User: The target is a Rieske domain-containing protein from the TACK group, possibly just one domain of it.

Target sequence: MKGIEHEGRRILIVNLDGTLRAWDGTCTHEEADLSTGFLMGEEITCPLHLSRFNLLTGEAVNPPAEKPLPKYKVKIENGEIFVELD

Starting minibinder: SLYLRLPLKMFLIYERMQEAAKTDEAEFFRLMDEYYEEMEDELEFLRKHKIDPGPLLEQYREPMEIFRKQGDEWLNQ

Predicted starting complex, target first:
């Protein structure tokens, strides 16, 4: 799991069983940095109020977070990871 | 389209270091050496193609400082 800041955006890149996925790296409740949280299986726990998110779907698993994480498309070409921001 | 771009090899080494940092000191230090070798290769590639290395260096600056401190803690036990 790696957090990246790019032009004011937090991006969370995860490797789930060999598949790379990219999510918005900001907890949807209080803007905590999810890259500082705890990844257990397919769920990331926000370090601030312990909301969990499913990183296969982006869905908030428990309150206080309710909104899902925005997803970014990921592509791998020629040894490079591309995350589509728009 | 607007893209964030990063080297796959660097990302995979970084993930293996995160796992090794939990319990495997020898693997952690070996992966740290591999990281620096791979970073040198990536910087040379960017230099050869006249690409600004700043974004790559910034992507790993803080995470690698944290790992370096973790390594220091192990050596001081």

Where is the site?

Reply: Mostly on the target's strands, around I4, I11, I13 and E80 to E84, plus both chain ends. The binder's strand pairs with target I81 and V83, and two of its helices touch target K2. Every structure and binding change here is computed, not measured.

User: What is the expected affinity change for the binder substitutions L2I+Y3H+L6M+L8I?

Reply: A large decrease. Binder position 2 loses its hydrogen bonds to target L85 and D86, H3 gives up target F82, and M6 trades target I13 for K2. A loosened strand may be responsible, though no single substitution can be blamed.

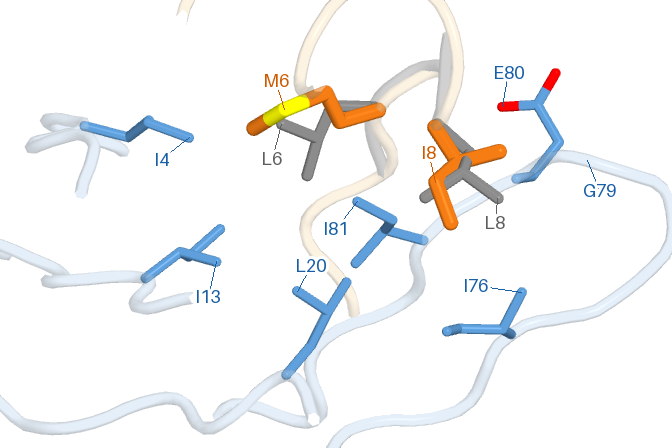
L6M and L8I near target I4, I13 and I81, with old side chains gray, new ones orange and target residues blue. In every panel, a dashed line is a polar contact in that particular model; the text counts only contacts that most of the models share.

User: Does predicted binding rise after L6N+L8M+E15Q?

Reply: No, it falls sharply, and no reliable complex emerges. Binder L6 sits against target I4, I13 and I81, a greasy patch that probably suits polar asparagine poorly.

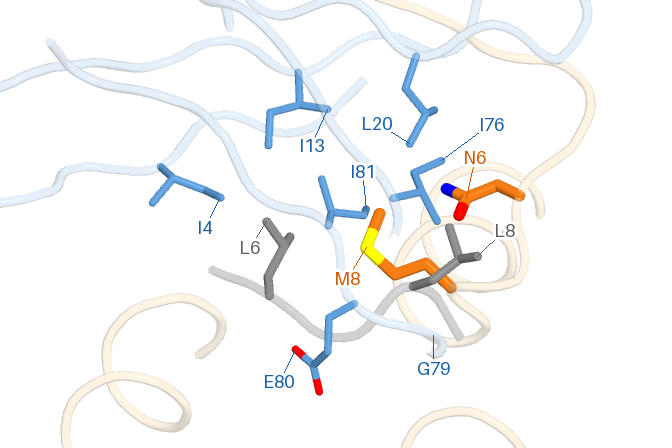
L6N and L8M, overlaid on the baseline's pose, near target I13 and I81.

User: Is L2F+L6I+Y14F+G71V predicted to raise binding?

Reply: It isn't; it lowers it. Binder I6 and F14 preserve the old contacts, and V71 is off the interface. However, F2 loses the packing on target L85 and the bond to D86, while binder L4 slips off target I11.

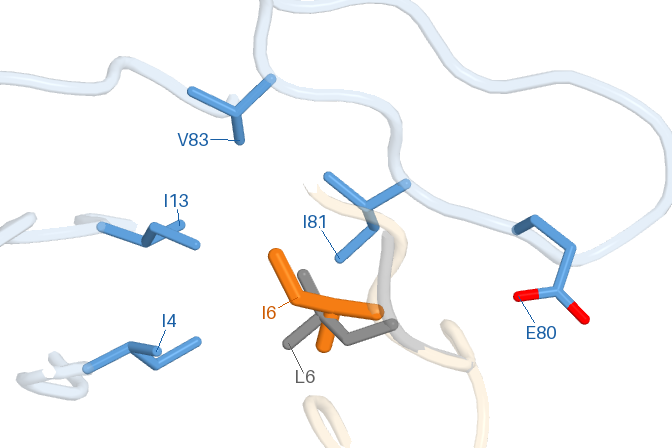
L6I beside target I4, I13 and I81.

User: Is the modelled binder worse than the baseline after L4W+Y60W+P63D?

Reply: No, it binds about the same. Binder D63 gains a salt bridge to target K2, which W60 no longer touches. Bulky W4 swaps target H6 and I11 for I13, and binder L6 loses its hydrophobic partners. Gains and losses may cancel.

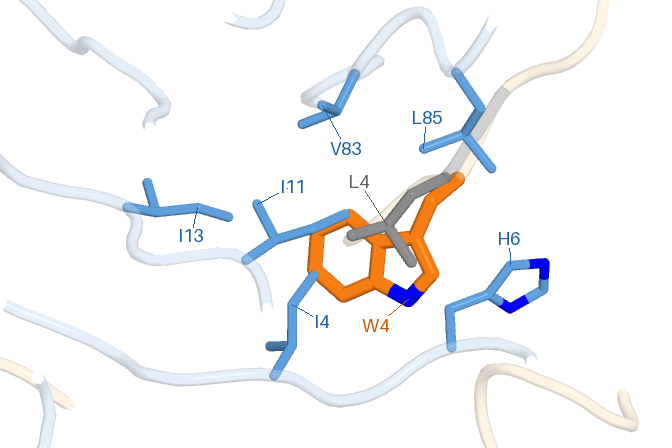
L4W among target I4, I13, V83 and L85.

User: Is S1Y+Y3H+E15T+Q18V a weaker or stronger partner in the predictions?

Reply: Much weaker, it appears, with no trustworthy placement. In the baseline, binder Y3 covers target F82 and E84, E15 hydrogen-bonds to target M1 and N15, and Q18 to M1. The smaller replacements may not reach those partners.

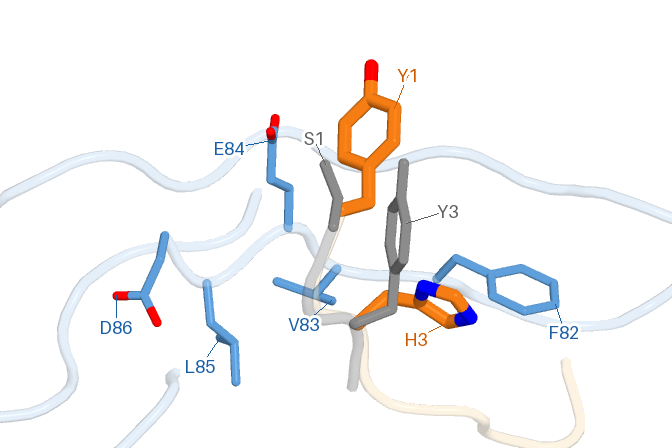
S1Y and Y3H near target F82, E84 and D86.

User: What affinity change is expected for R5K+P7E+L12R?

Reply: A steep decrease, and the binding arrangement is uncertain. The candidate replaces binder R5, which rests on target F82, and puts a glutamate near target E80, where like charges could repel.

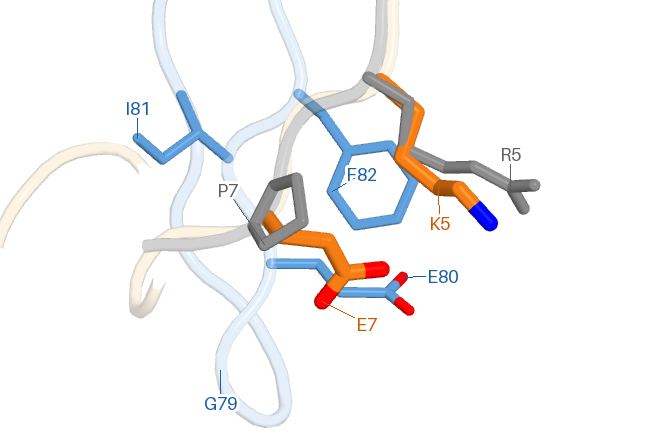
R5K and P7E near target E80 and F82.

User: Does computed binding rise after P7K+L8Y?

Reply: No, it stays flat. Binder K7 forms a salt bridge with target E80, which proline only grazes. Y8 keeps leucine's contacts with target G79 and I81 and adds L20 and I76. The extra contacts bring no evident benefit, so the starting design remains the baseline.

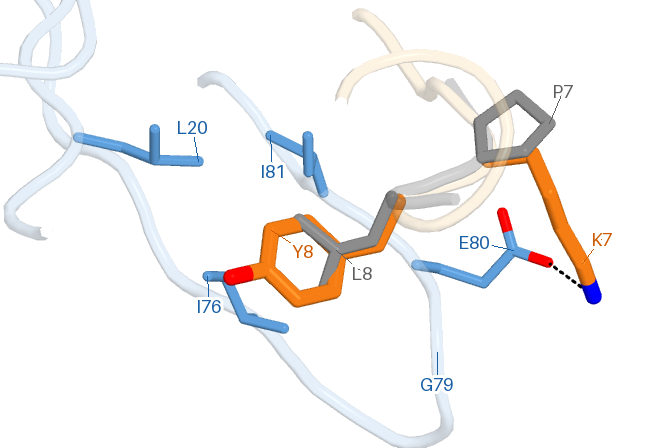
P7K and L8Y near target L20, I76 and E80.

User: Do the predictions say L4I+Y14F+E42Y+L56I raises binding?

Reply: They do, and this candidate becomes the baseline. Binder E42 sits close to target E80, acid beside acid, whereas Y42 packs against it and forms a hydrogen bond. Binder F45 also meets E80, and Q59 reaches target I4 and E5. Binder I4 keeps most of leucine's contacts, F14 stays on target K2, and I56 makes no lasting contact. Relieved repulsion is a plausible cause, but it isn't isolated.

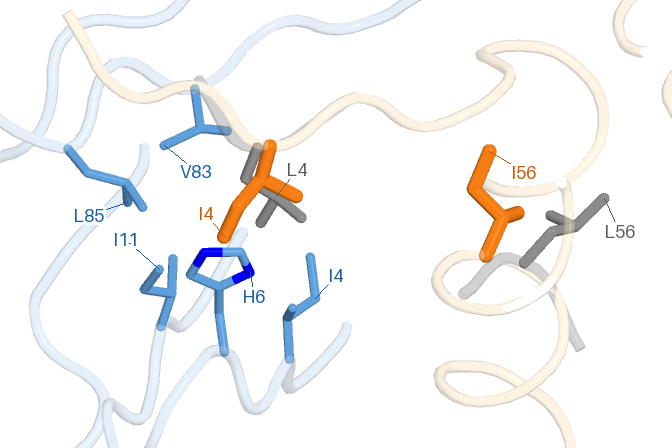
L4I and L56I with target I4, H6, I11 and L85.

User: Is the binder predicted to be worse after L2E+I4R+L8M+F14M?

Reply: Yes, far worse, with no dependable docking. Arginine at binder position 4 would push a charge against hydrophobic target I4, I11 and L85, and binder E2 would lie near acidic target D86.

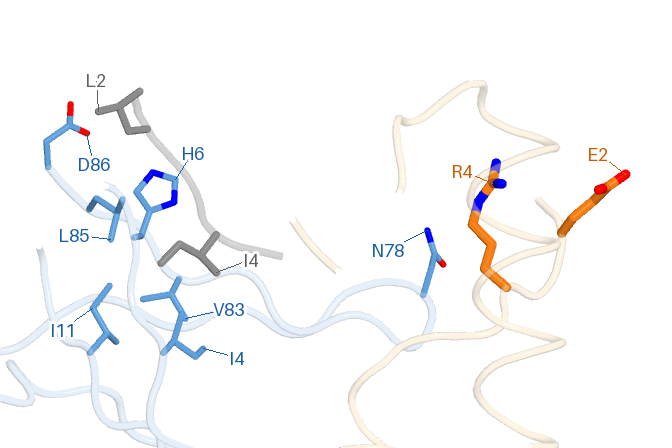
L2E and I4R, overlaid on the baseline's pose, near target I11, L85 and D86.

User: Is L2E+I4F+L8T modelled as a weaker or stronger partner?

Reply: Much weaker, it appears, again without a convincing complex. Binder E2 may repel target D86, and short T8 may cover target I81 poorly. Bulk at binder position 4 is a doubtful explanation, since an earlier candidate tolerates tryptophan there.

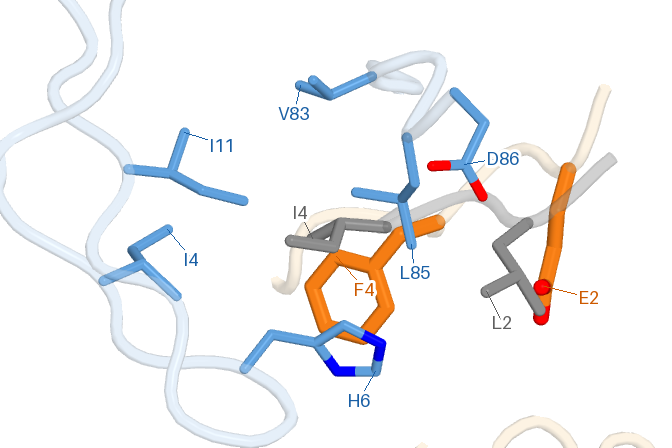
L2E and I4F near target H6, L85 and D86.

User: What is the expected affinity change for L2N+I4L+L6I+F45Y?

Reply: None to speak of, so the baseline stays. Binder N2 keeps leucine's contacts with target L85 and D86. I6 picks up target I13 and I81, but L4 loses target I11 and Y45 only brushes target E80.

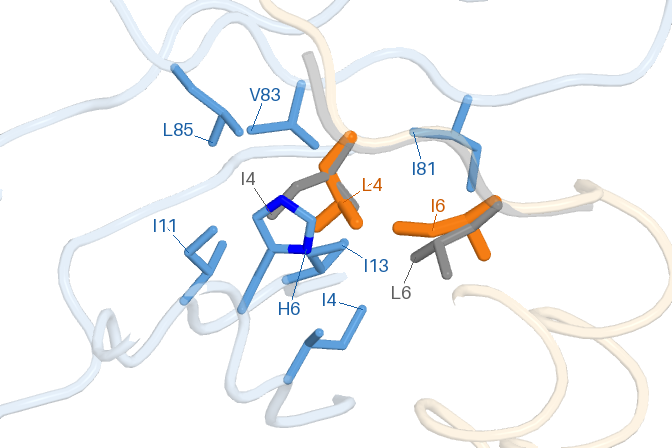
I4L and L6I near target I4, I11, I13 and I81.

User: Does modelled binding rise after L2I+R5N+Q18S?

Reply: No, it falls heavily, leaving the placement unresolved. In this baseline, binder R5 forms a salt bridge with target E80, which neutral asparagine cannot replace. Serine at binder position 18 may also be too short to bond to target M1.

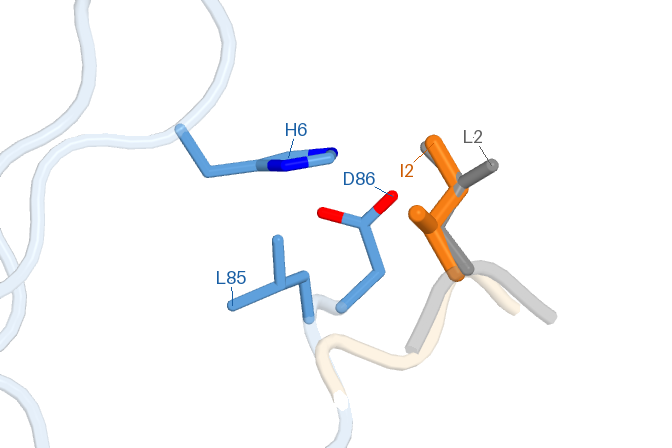
L2I near target H6, L85 and D86.

User: Is L2N+D41K+P63T expected to raise binding?

Reply: It is, and all three substitutions enter the baseline. Binder T63 hydrogen-bonds to target K2, which proline scarcely touches, although binder Q59 and Y60 let go of that lysine. N2 holds target L85 but not D86. K41 has no stable contact, though it might help by making the binder less negative near an acidic site.

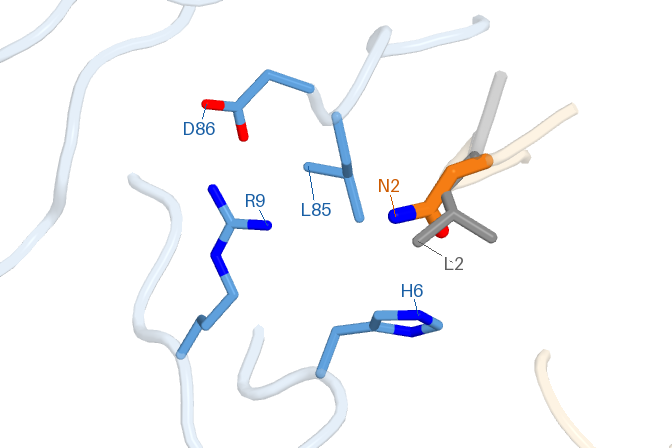
L2N near target H6, L85 and D86.

User: Is the computed binder worse after N2H+I4F+L8H+E15R?

Reply: Yes, far worse, and no credible complex forms. Binder H8 would put a polar ring against target I81. R15 reverses the charge of a glutamate that bonds to target M1 and N15, near the positive amino terminus.

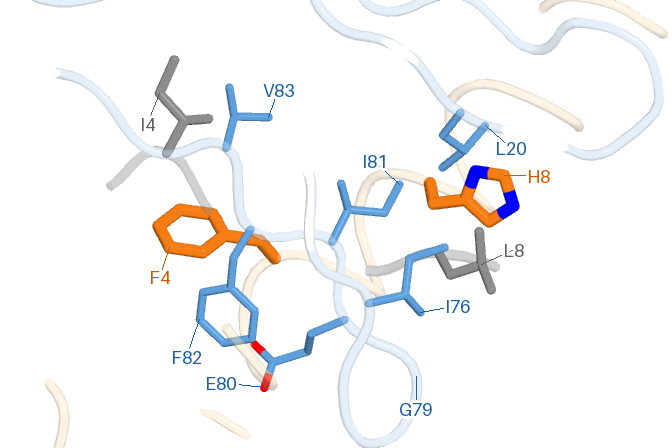
I4F and L8H, overlaid on the baseline's pose, near target I76, I81 and V83.

User: Is I4V+E15M+Y35L+T63N a weaker or stronger predicted partner?

Reply: Much weaker, it appears. Binder V4 retains isoleucine's contacts, but M15 merely packs on target M1 and K2, giving up glutamate's hydrogen bonds to M1 and N15. N63 loses the bond to target K2, and L35 is out of touch with it. The lost polar anchors probably matter.

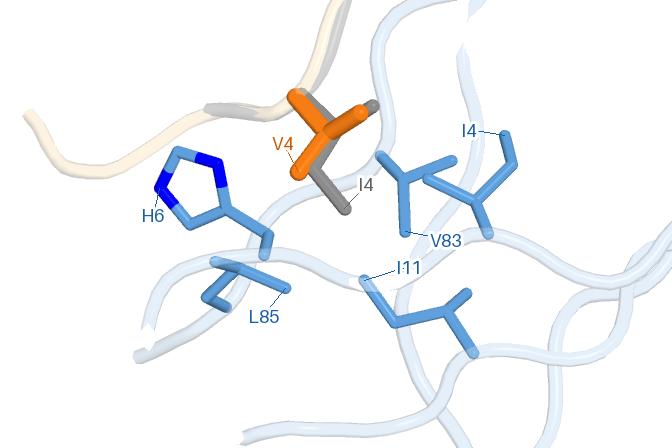
I4V among target I4, H6, I11 and L85.

User: What affinity change is expected for I4M+W74L?

Reply: An increase, making this the baseline. Flexible M4 keeps isoleucine's contacts and adds packing on target V83, perhaps filling the pocket better. Binder Y3 reaches target K75 and Y35 bonds to target K2, while Q18 releases target M1. L74 is away from the target, but an indirect contribution remains possible.

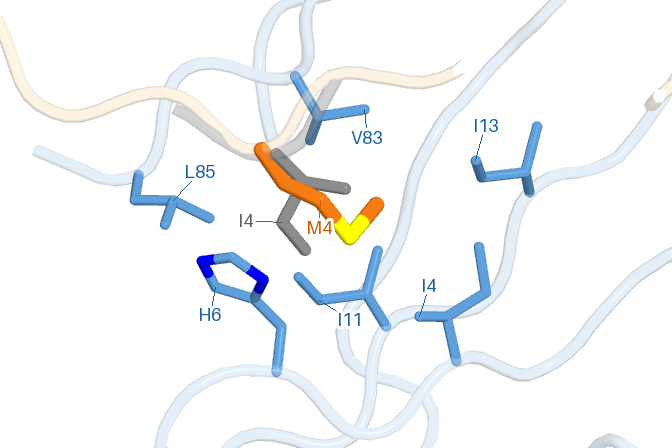
I4M among target I4, H6, I11, V83 and L85.

User: Which design is best overall, and what does this target want?

Reply: The best carries L2N+L4M+Y14F+D41K+E42Y+L56I+P63T+W74L relative to the start. It is predicted to bind far better, with a confidently modelled interface.

Final sequence: SNYMRLPLKMFLIFERMQEAAKTDEAEFFRLMDEYYEEMEKYLEFLRKHKIDPGPILEQYRETMEIFRKQGDELLNQ

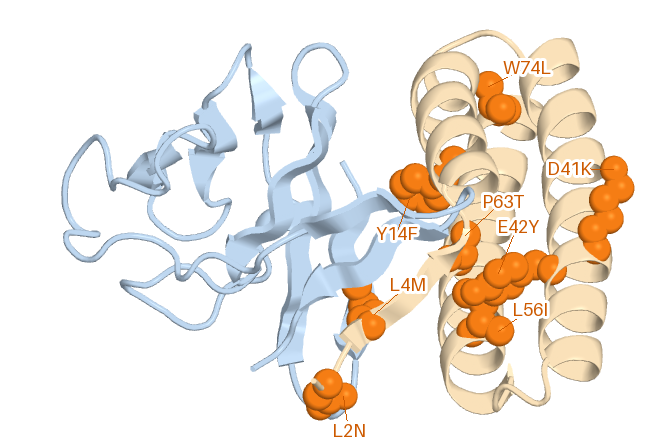
The final complex, with the target pale blue, the binder pale orange and side chains that differ from the start as orange spheres.

The predictions favor backbone pairing from binder positions 2, 4, 6 and 8 to target L85, V83, I81 and G79. Position 4 suits methionine or a similar hydrophobic side chain, while L6, L8 and F11 cover the nonpolar patch around target I13 and I81. Position 2 accepts leucine or asparagine.

Around that core, they favor binder Y3 over target F82, R5 and Y42 at target E80, and E15 at target M1 and N15. Target K2 takes packing from binder F14 and hydrogen bonds from Y35 and T63.

They disfavor acids near target E80 or D86, polar or charged side chains at binder positions 4, 6 and 8, and replacing binder Y3, R5 or E15. Since every candidate combines substitutions, each of these preferences is an inference.